# Designing a nanobody against ribosomal RNA small subunit methyltransferase D

The site on ribosomal RNA small subunit methyltransferase D mixes aspartates and exposed backbone with a few apolar side chains near the end of a helix. Water solvates such a polar surface well, so a binder that covers it must make up for the interactions it displaces. All structures and binding outcomes here are computed predictions, not measurements.

Target sequence: MTRIVAGVAGGRRLRVPPAGTRPTSDRVREALFSMLCARMDFDGIRVLDLYAGSGALGLEALSRGASHALLVESDRKAAAVVRGNIADLGLPGAELRPGTVSSVLSTPPAEPYDLVLSDPPYALDAIQITADLTALTTNNWLYPDALVVVERATRSPETTWPPGFSPQRTRRYGETRIESADYEPR

Starting nanobody (VHH) sequence: QVQLQESGGGLVQAGGSLRLSCAASGTIFRLRRFGWYRQAPGKERELVASISRDGSTNYADSVKGRFTISRDNAKNTVYLQMNSLKPEDTAVYYCAVLAFNIRTNTYEPLYWGQGTQVTVSS

This is the structural model for those sequences.
Amino acid sequence: MTRIVAGVAGGRRLRVPPAGTRPTSDRVREALFSMLCARMDFDGIRVLDLYAGSGALGLEALSRGASHALLVESDRKAAAVVRGNIADLGLPGAELRPGTVSSVLSTPPAEPYDLVLSDPPYALDAIQITADLTALTTNNWLYPDALVVVERATRSPETTWPPGFSPQRTRRYGETRIESADYEPR
Amino acid sequence: QVQLQESGGGLVQAGGSLRLSCAASGTIFRLRRFGWYRQAPGKERELVASISRDGSTNYADSVKGRFTISRDNAKNTVYLQMNSLKPEDTAVYYCAVLAFNIRTNTYEPLYWGQGTQVTVSS
């Protein structure tokens, strides 16, 4: 059972994609956003949700005050679920972007982002995760001091952060590892 | 660890001005909401002014038109310009990082500075 934890849509249920997709647990999402709220004012931020799944991460950010969330999802069934959740919640600023993360990141955005939430499938190669992070910097997806968060299985290889990122303390929640870094362009 | 260091307090005559500064470290400054609070002897801390990440401000009624909160993201510093000071403005002034509390639907202090004394003589 997946739902928005807090904010203007707190308590609202989310549709989840069909079997074969890994949902982030409500417990992990609650812990992640507790950490994020301790680090930033959500009012007015722009959020990029890579590998969106149900859209739970980006939609949670909107519920907590973000002005915009771009939800990237390549699976057609999951994208339909995201579209339904957007319509059901009615939160301003939600935008579904169907397509692969690599394809979307290959083109610079109209405006950069303050927060990136990346929850790739656990089977995704670590080389691709580093490539996503590199594309964020090379294609101007990030404001200075943007926070980038990567969710992985605890046993997955540690993320290799490209130049420009300052990694922060890693957090572990059972079988889930949360890695984050600030973007400091030079 | 988030650290807030206030400066600029002191003794000033009524009608005078002071500018308080709050240097922040251990956090991404531009993403934070800040507030100035004050605590007079025997009283609870009260919000004086706040400033959001995008620069929107809010003021206690007792200071509107006299105090101005501002931020300089390049210097990681929040300011409180205090004009037309009155003896009732005498207090310890604290800088705080504010976080939204969904239960109370309000912004509440998460981290505090050590405080700086402002004394306004008549």
């Amino acid at each position: 059972m997946t739902r928005i934890v807090a904010g203007v849509a707190g308590g609202r249920r989310l549709r989840v994609p069909p079997a074969g997709t890994r949902p982030t647990s409500d417990r992990v999402r609650e812990a992640l956003f507790s950490m994020l709220c301790a680090r930033m004012d959500f009012d007015g931020i722009r959020v990029l949700d890579l590998y969106a799944g149900s859209g739970a991460l980006g939609l949670e950010a909107l519920s907590r005050g973000a002005s915009h969330a771009l939800l990237v999802e390549s699976d057609r069934k999951a994208a339909a679920v995201v579209r339904g959740n957007i319509a059901d919640l009615g939160l301003p600023g939600a935008e579904l972007r169907p397509g692969t993360v690599s394809s979307v990141l290959s083109t610079p955005p109209a405006e950069p982002y303050d927060l990136v939430l990346s929850d790739p499938p656990y089977a995704l190669d670590a080389i691709q995760i580093t490539a996503d992070l590199t594309a964020l910097t090379t294609n101007n997806w990030l404001y200075p001091d943007a926070l980038v968060v990567v969710e992985r299985a605890t046993r997955s290889p540690e993320t290799t952060w490209p130049p420009g990122f300052s990694p922060q303390r890693t957090r572990r929640y059972g079988e889930t590892r949360i890695e984050s870094a600030d973007y400091e362009p030079r | 660890q988030v650290q807030l260091q206030e400066s600029g307090g002191g003794l000033v005559q009524a009608g005078g001005s002071l500018r308080l500064s709050c240097a922040a470290s251990g956090t991404i400054f531009r993403l934070r909401r800040f507030g100035w609070y004050r605590q007079a002897p025997g009283k609870e801390r009260e919000l004086v002014a706040s400033i959001s990440r995008d620069g929107s401000t809010n003021y206690a009624d007792s200071v509107k038109g006299r105090f101005t909160i501002s931020r300089d993201n390049a210097k990681n510093t929040v300011y409180l310009q205090m004009n037309s000071l009155k003896p009732e403005d005498t207090a310890v002034y604290y800088c705080a990082v504010l976080a939204f509390n969904i239960r109370t639907n309000t912004y509440e202090p998460l981290y505090w500075g050590q405080g700086t004394q402002v004394t306004v003589s008549s």

Numbering runs sequentially along each chain and follows no antibody scheme. In the starting model, binder CDR1 lies across target A38 to D41 and reaches D114, P144 and D145. CDR2 meets target D41, G44 and I45, while CDR3 touches target A6 and A38. Each mutant is made from the best design so far and compared with it.

## Y111S

Y111S replaces a CDR3 tyrosine that has no lasting contact with the target. The mutation is predicted to hurt binding and is not kept. The mutant cannot be placed reliably on the target. Direct contacts do not explain this, though the ring may support the shape of CDR3.

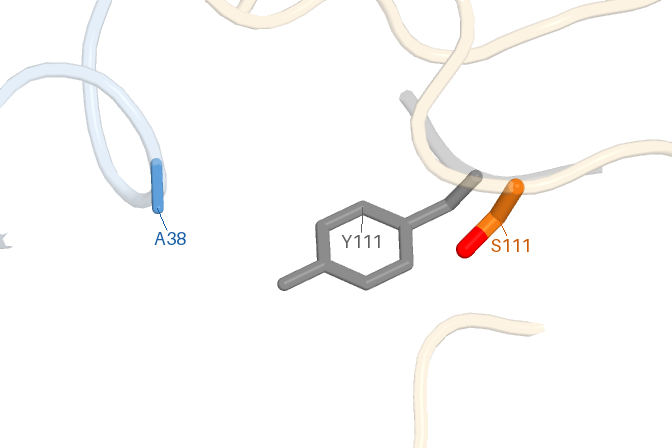
Y111S near target A38, with the old side chain in gray, the new one in orange and the target in blue. Dashes in these pictures mark polar contacts in a single prediction; the text counts only contacts that most of the models share.

## R30I

R30I removes a CDR1 arginine that forms a salt bridge with target D114, hydrogen-bonds to the P144 backbone and rests against D145. The computed verdict is strongly destabilizing for binding, so R30 stays. No dependable bound arrangement emerges, probably because isoleucine offers this polar patch neither a charge nor a side-chain hydrogen bond donor.

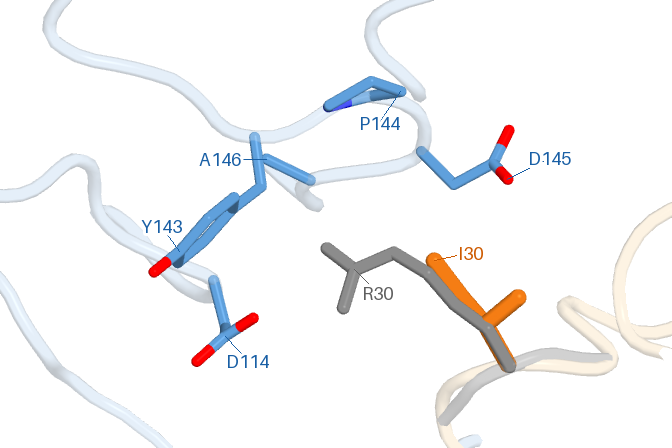
R30I overlaid on the earlier design's pose, with target D114, Y143, P144 and D145.

## L110I

In CDR3, L110 lies against target A38. Once L110I is introduced, the modelled interaction remains about as strong as before, and leucine is retained. I110 only grazes A38, and binder R32 loses its hydrogen bond to the target R39 backbone. The position appears to tolerate a differently branched apolar side chain without gaining from it.

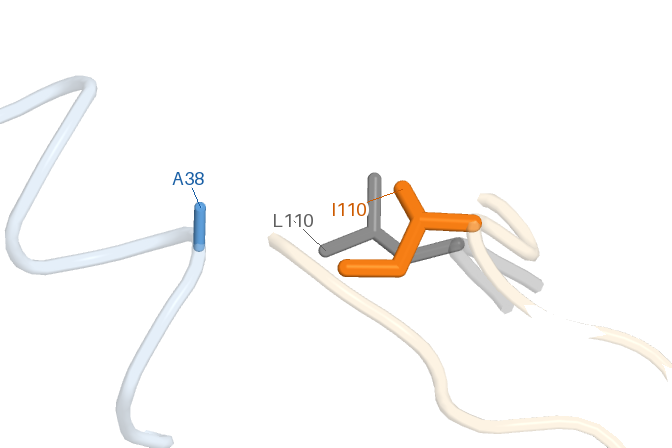
L110I beside target A38.

## I102S

I102S puts a small polar residue in place of a CDR3 isoleucine that leans on target A6. With this mutation, predicted binding comes out stronger than for the best design so far, and I102S is carried forward.

S102 just brushes target A6 and R64. Elsewhere, binder R30 gains a salt bridge with target D145, and binder S52 settles against target D43 with a hydrogen bond. Binder I28 leaves target D182, and binder R32 loses its bond to the target R39 backbone. Less bulk in CDR3 may let the other loops sit better on the aspartates.

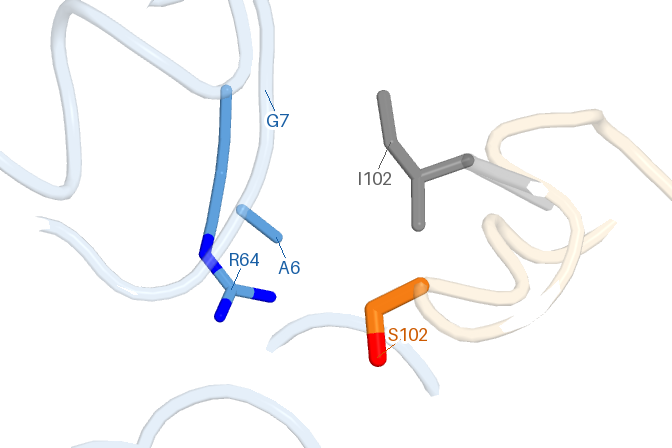
I102S with target A6, G7 and R64.

## R32K

Consider R32K, at a CDR1 arginine that hydrogen-bonds to the backbone of target A38 and lies along R39. It hurts predicted binding badly and is dropped. The mutant has no reliable binding geometry. Since lysine keeps the charge, the position probably depends on arginine's reach and flat guanidinium group, which suits backbone carbonyls at a helix end.

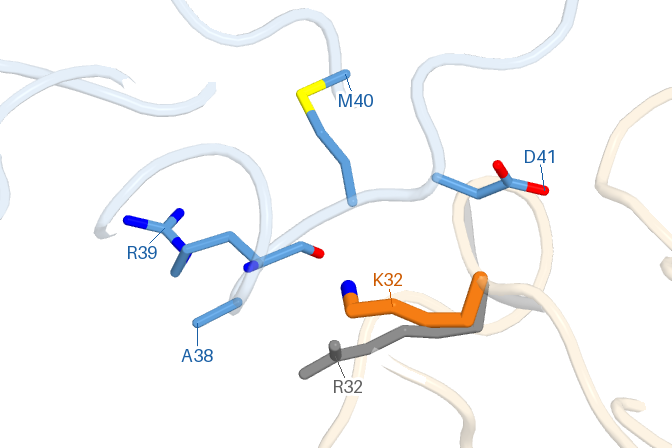
R32K overlaid on the earlier design's pose, with target A38, R39, M40 and D41.

## D54E and Y107W

D54E lengthens a CDR2 aspartate close to the like-charged target D43, while Y107W enlarges a CDR3 ring that skims target D41 and R64. The pair is predicted to be strongly destabilizing for binding, and neither is kept. The bound position becomes uncertain. Glutamate may worsen the repulsion or tryptophan may crowd the interface, but their effects cannot be separated.

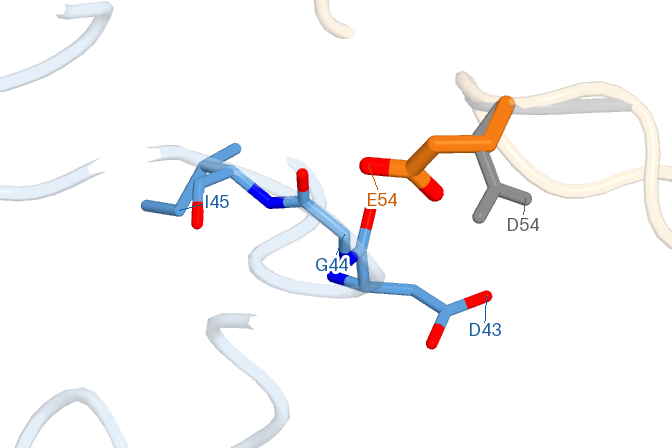
D54E overlaid on the earlier design's pose, with target D43, G44 and I45.

## R32L and A99F

R32L replaces the arginine that engages target A38 and R39, and A99F enlarges a CDR3 alanine in faint contact with target C37 and A38. Once both are introduced, the modelled interaction weakens sharply, and the mutant is set aside. No convincing complex forms in the model. Leucine cannot supply arginine's hydrogen bond, and phenylalanine may collide with the helix, so either or both could be responsible.

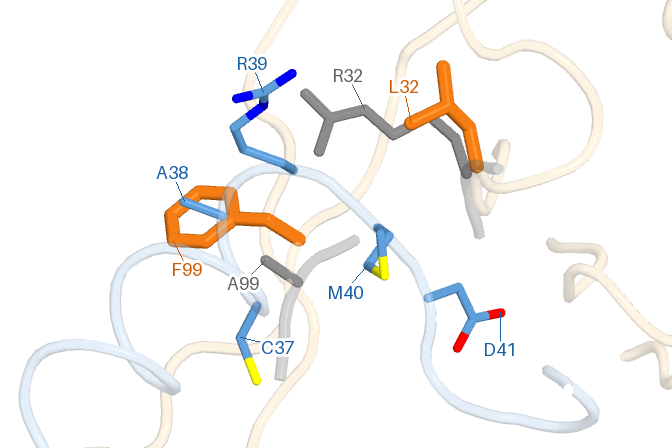
R32L and A99F with target C37 through D41.

## D54N

D54N removes the negative charge next to target D43 while keeping the side chain's size. With D54N, computed binding comes out stronger than for the best design so far, and the mutation joins I102S.

N54 now rests against D43, and relief of charge repulsion is the likely benefit. The gain comes despite lost salt bridges from binder R30 and R53 to target D114, and from binder R33 to target D43. Salt bridges alone are therefore a poor guide to the outcome here.

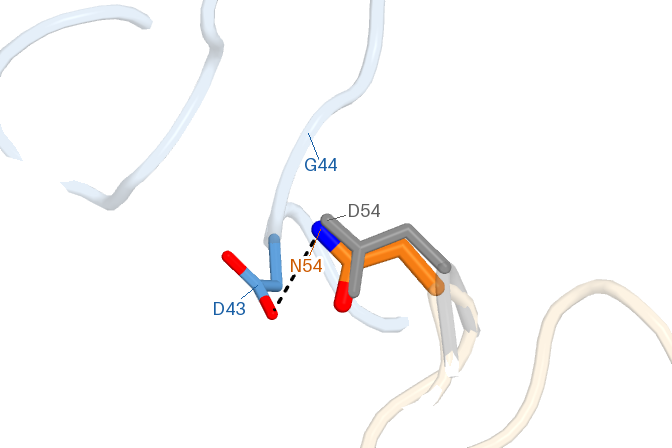
D54N with target D43 and G44.

## R103E

Take R103E, which reverses the charge of a CDR3 residue with no persistent target contact. It is expected to hurt binding, so R103 remains. E103 makes no lasting contact either, leaving the result without a direct explanation. Longer-range repulsion from the acidic target surface is one possibility.

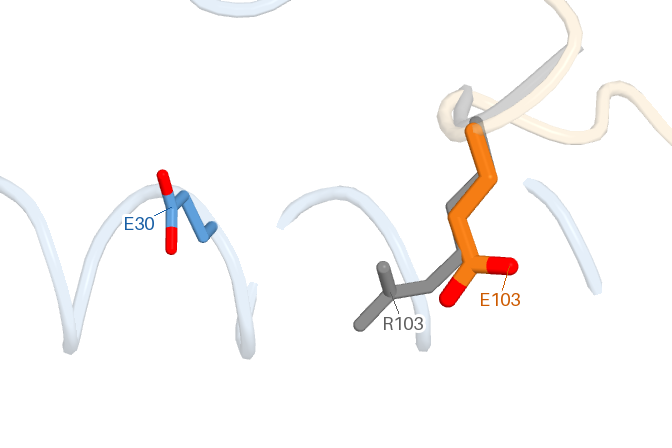
R103E with target E30.

## R30K

R30K alters an arginine that now hydrogen-bonds to the target P144 backbone and pairs with D145. The modelled verdict is a large destabilization of binding, and the mutation is discarded. K30 makes only glancing contact with target D41, and neighbouring binder L31 loses its packing against target M40. Together with R30I, this suggests that the position needs arginine's hydrogen-bonding geometry, for which charge alone cannot substitute.

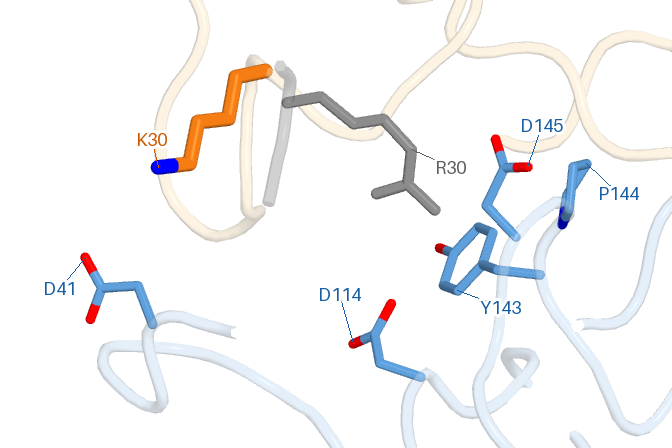
R30K with target D41, D114, Y143, P144 and D145.

## L31A and A99T

L31A trims a CDR1 leucine that sits against target M40 and shares a backbone hydrogen bond with D41. A99T adds a branched side chain where alanine lightly touches target C37 and A38. Once these are introduced, the predicted interaction weakens greatly, and both are rejected. The mutant's placement is unreliable. Lost apolar packing at binder position 31 is a plausible cause, as is crowding at 99, but neither is tested alone.

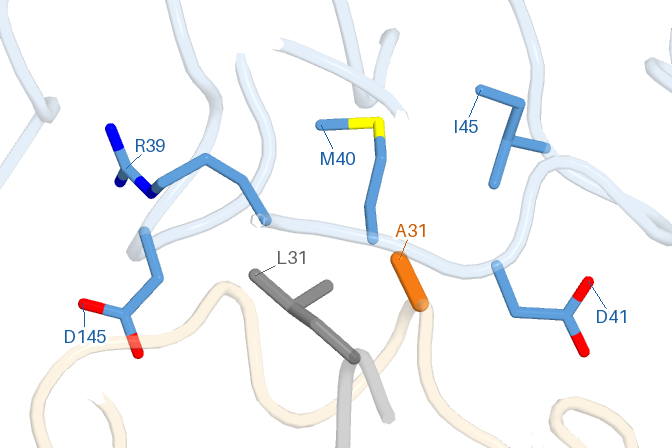
L31A with target R39, M40, D41, I45 and D145.

## R32D

R32D puts a short acid in place of the arginine that bonds to the target A38 backbone and contacts R39. Predicted binding comes out far weaker than for the best design so far, which keeps R32. No trustworthy pose results. Aspartate cannot donate the hydrogen bond, and its poor showing beside lysine and leucine points to a specific need for arginine.

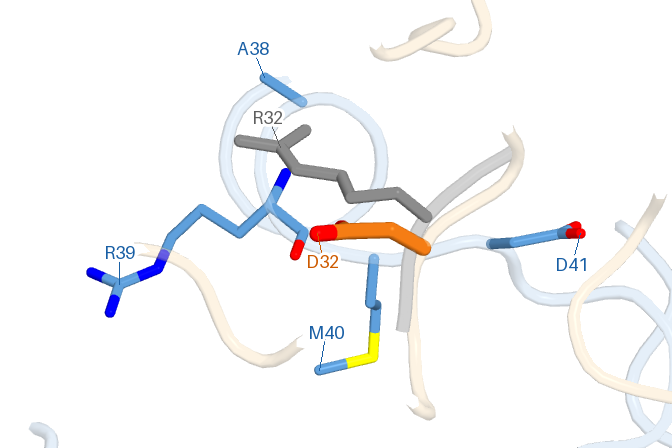
R32D with target A38, R39, M40 and D41.

## R53K

Now take R53K in CDR2, where arginine lies against target D41, D43 and I45 and makes backbone-mediated hydrogen bonds with D41 and D43. The mutation severely hurts modelled binding and is not adopted. The mutant finds no well-defined position on the target. Lysine's narrower tip probably cannot reproduce this combination of packing and hydrogen bonding.

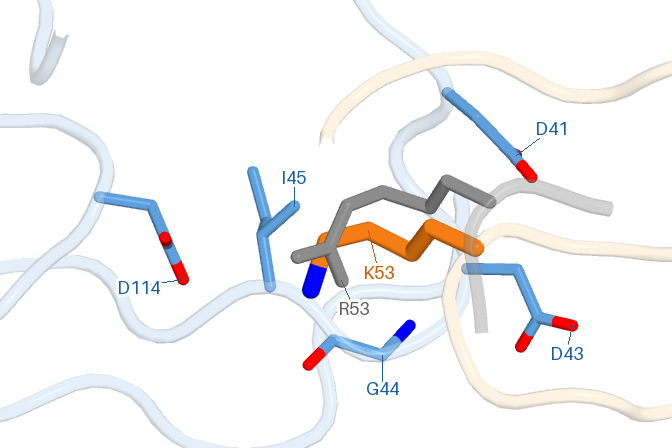
R53K with target D41, D43, G44, I45 and D114.

## S56R and L110G

S56R enlarges a CDR2 serine at the fringe of target D43, and L110G removes a side chain that by now only grazes target A38. The computed verdict is heavily destabilizing for binding, so neither is carried forward. The complex is too uncertain to show new contacts. Arginine may not fit despite its complementary charge, or glycine may loosen CDR3, and this mutant cannot distinguish the two.

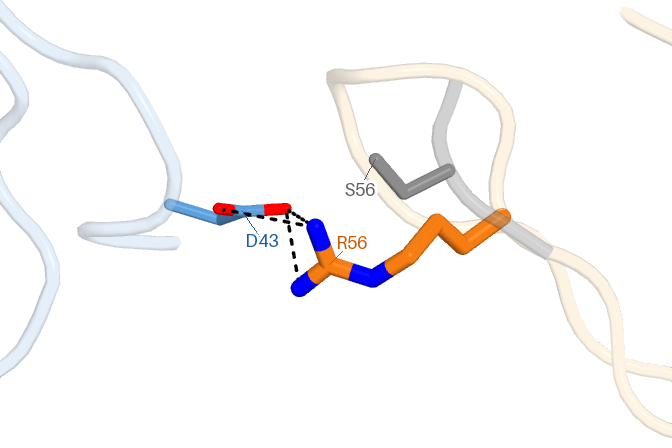
S56R beside target D43.

## I28S and Y107F

I28S shrinks a CDR1 isoleucine resting on target D145, and Y107F removes the hydroxyl from a ring that skims target D41 and R64. Once both are introduced, the predicted interaction strengthens, and both are kept.

S28 still contacts D145, and F107 only brushes D41. Binder R30 switches its salt bridge from target D145 to D114 and gains packing against Y143, while binder L31 reaches target D145. Binder F100 leaves target A6, and binder N105 loses its hydrogen bond to the target G7 backbone. Serine may suit the neighbouring aspartate and let CDR1 settle closer, but the gain can be assigned only to the pair.

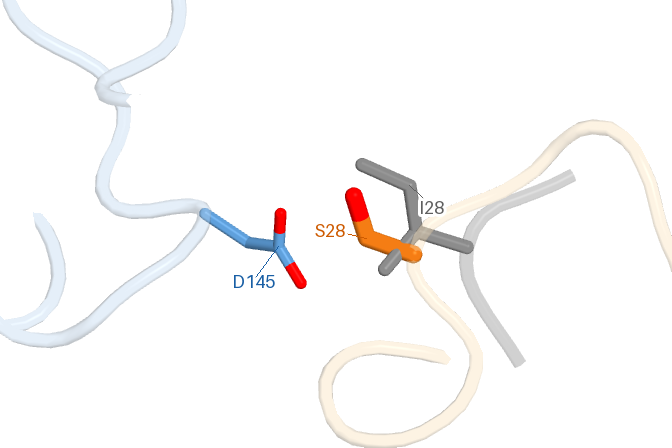
I28S beside target D145.

## The design with I28S, D54N, I102S and Y107F

The best design overall carries these four mutations. It is predicted to bind far better than the starting nanobody, and its interface is modelled with confidence.

Final sequence: QVQLQESGGGLVQAGGSLRLSCAASGTSFRLRRFGWYRQAPGKERELVASISRNGSTNYADSVKGRFTISRDNAKNTVYLQMNSLKPEDTAVYYCAVLAFNSRTNTFEPLYWGQGTQVTVSS

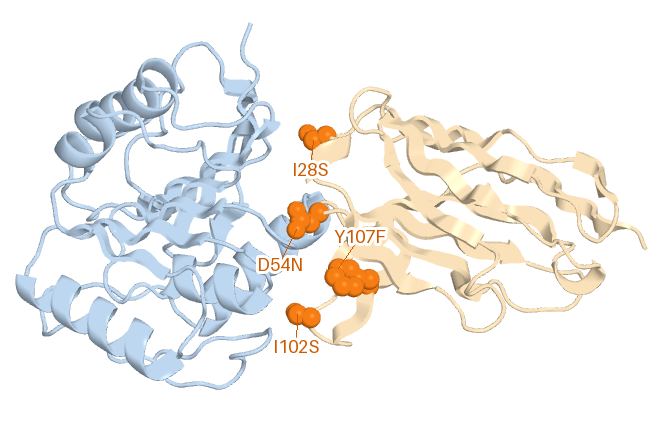
The final complex, with the target in pale blue, the binder in pale orange and the side chains that differ from the start as orange spheres.

## What this target wants from a binder

The predictions favor an interface carried by CDR1 and CDR2, with arginine at binder positions 30, 32 and 53. Each combines packing with hydrogen bonding to the target backbone, and lysine is a poor substitute at all three. Alongside them, binder L31 covers target M40 and binder R33 pairs with target D41, although neither contribution is tested in isolation.

Around this core, the predictions favor neutral asparagine at binder position 54, facing target D43, and a small polar residue at binder position 102. Serine at 28 and phenylalanine at 107 are favored together, and position 110 accepts leucine or isoleucine.

The predictions argue against acids at binder positions 32, 54 and 103, and against changing Y111 to serine even though it has no lasting target contact. Added bulk at 56, 99 or 107, alanine at 31 and glycine at 110 also look risky, though that evidence comes only from double mutants.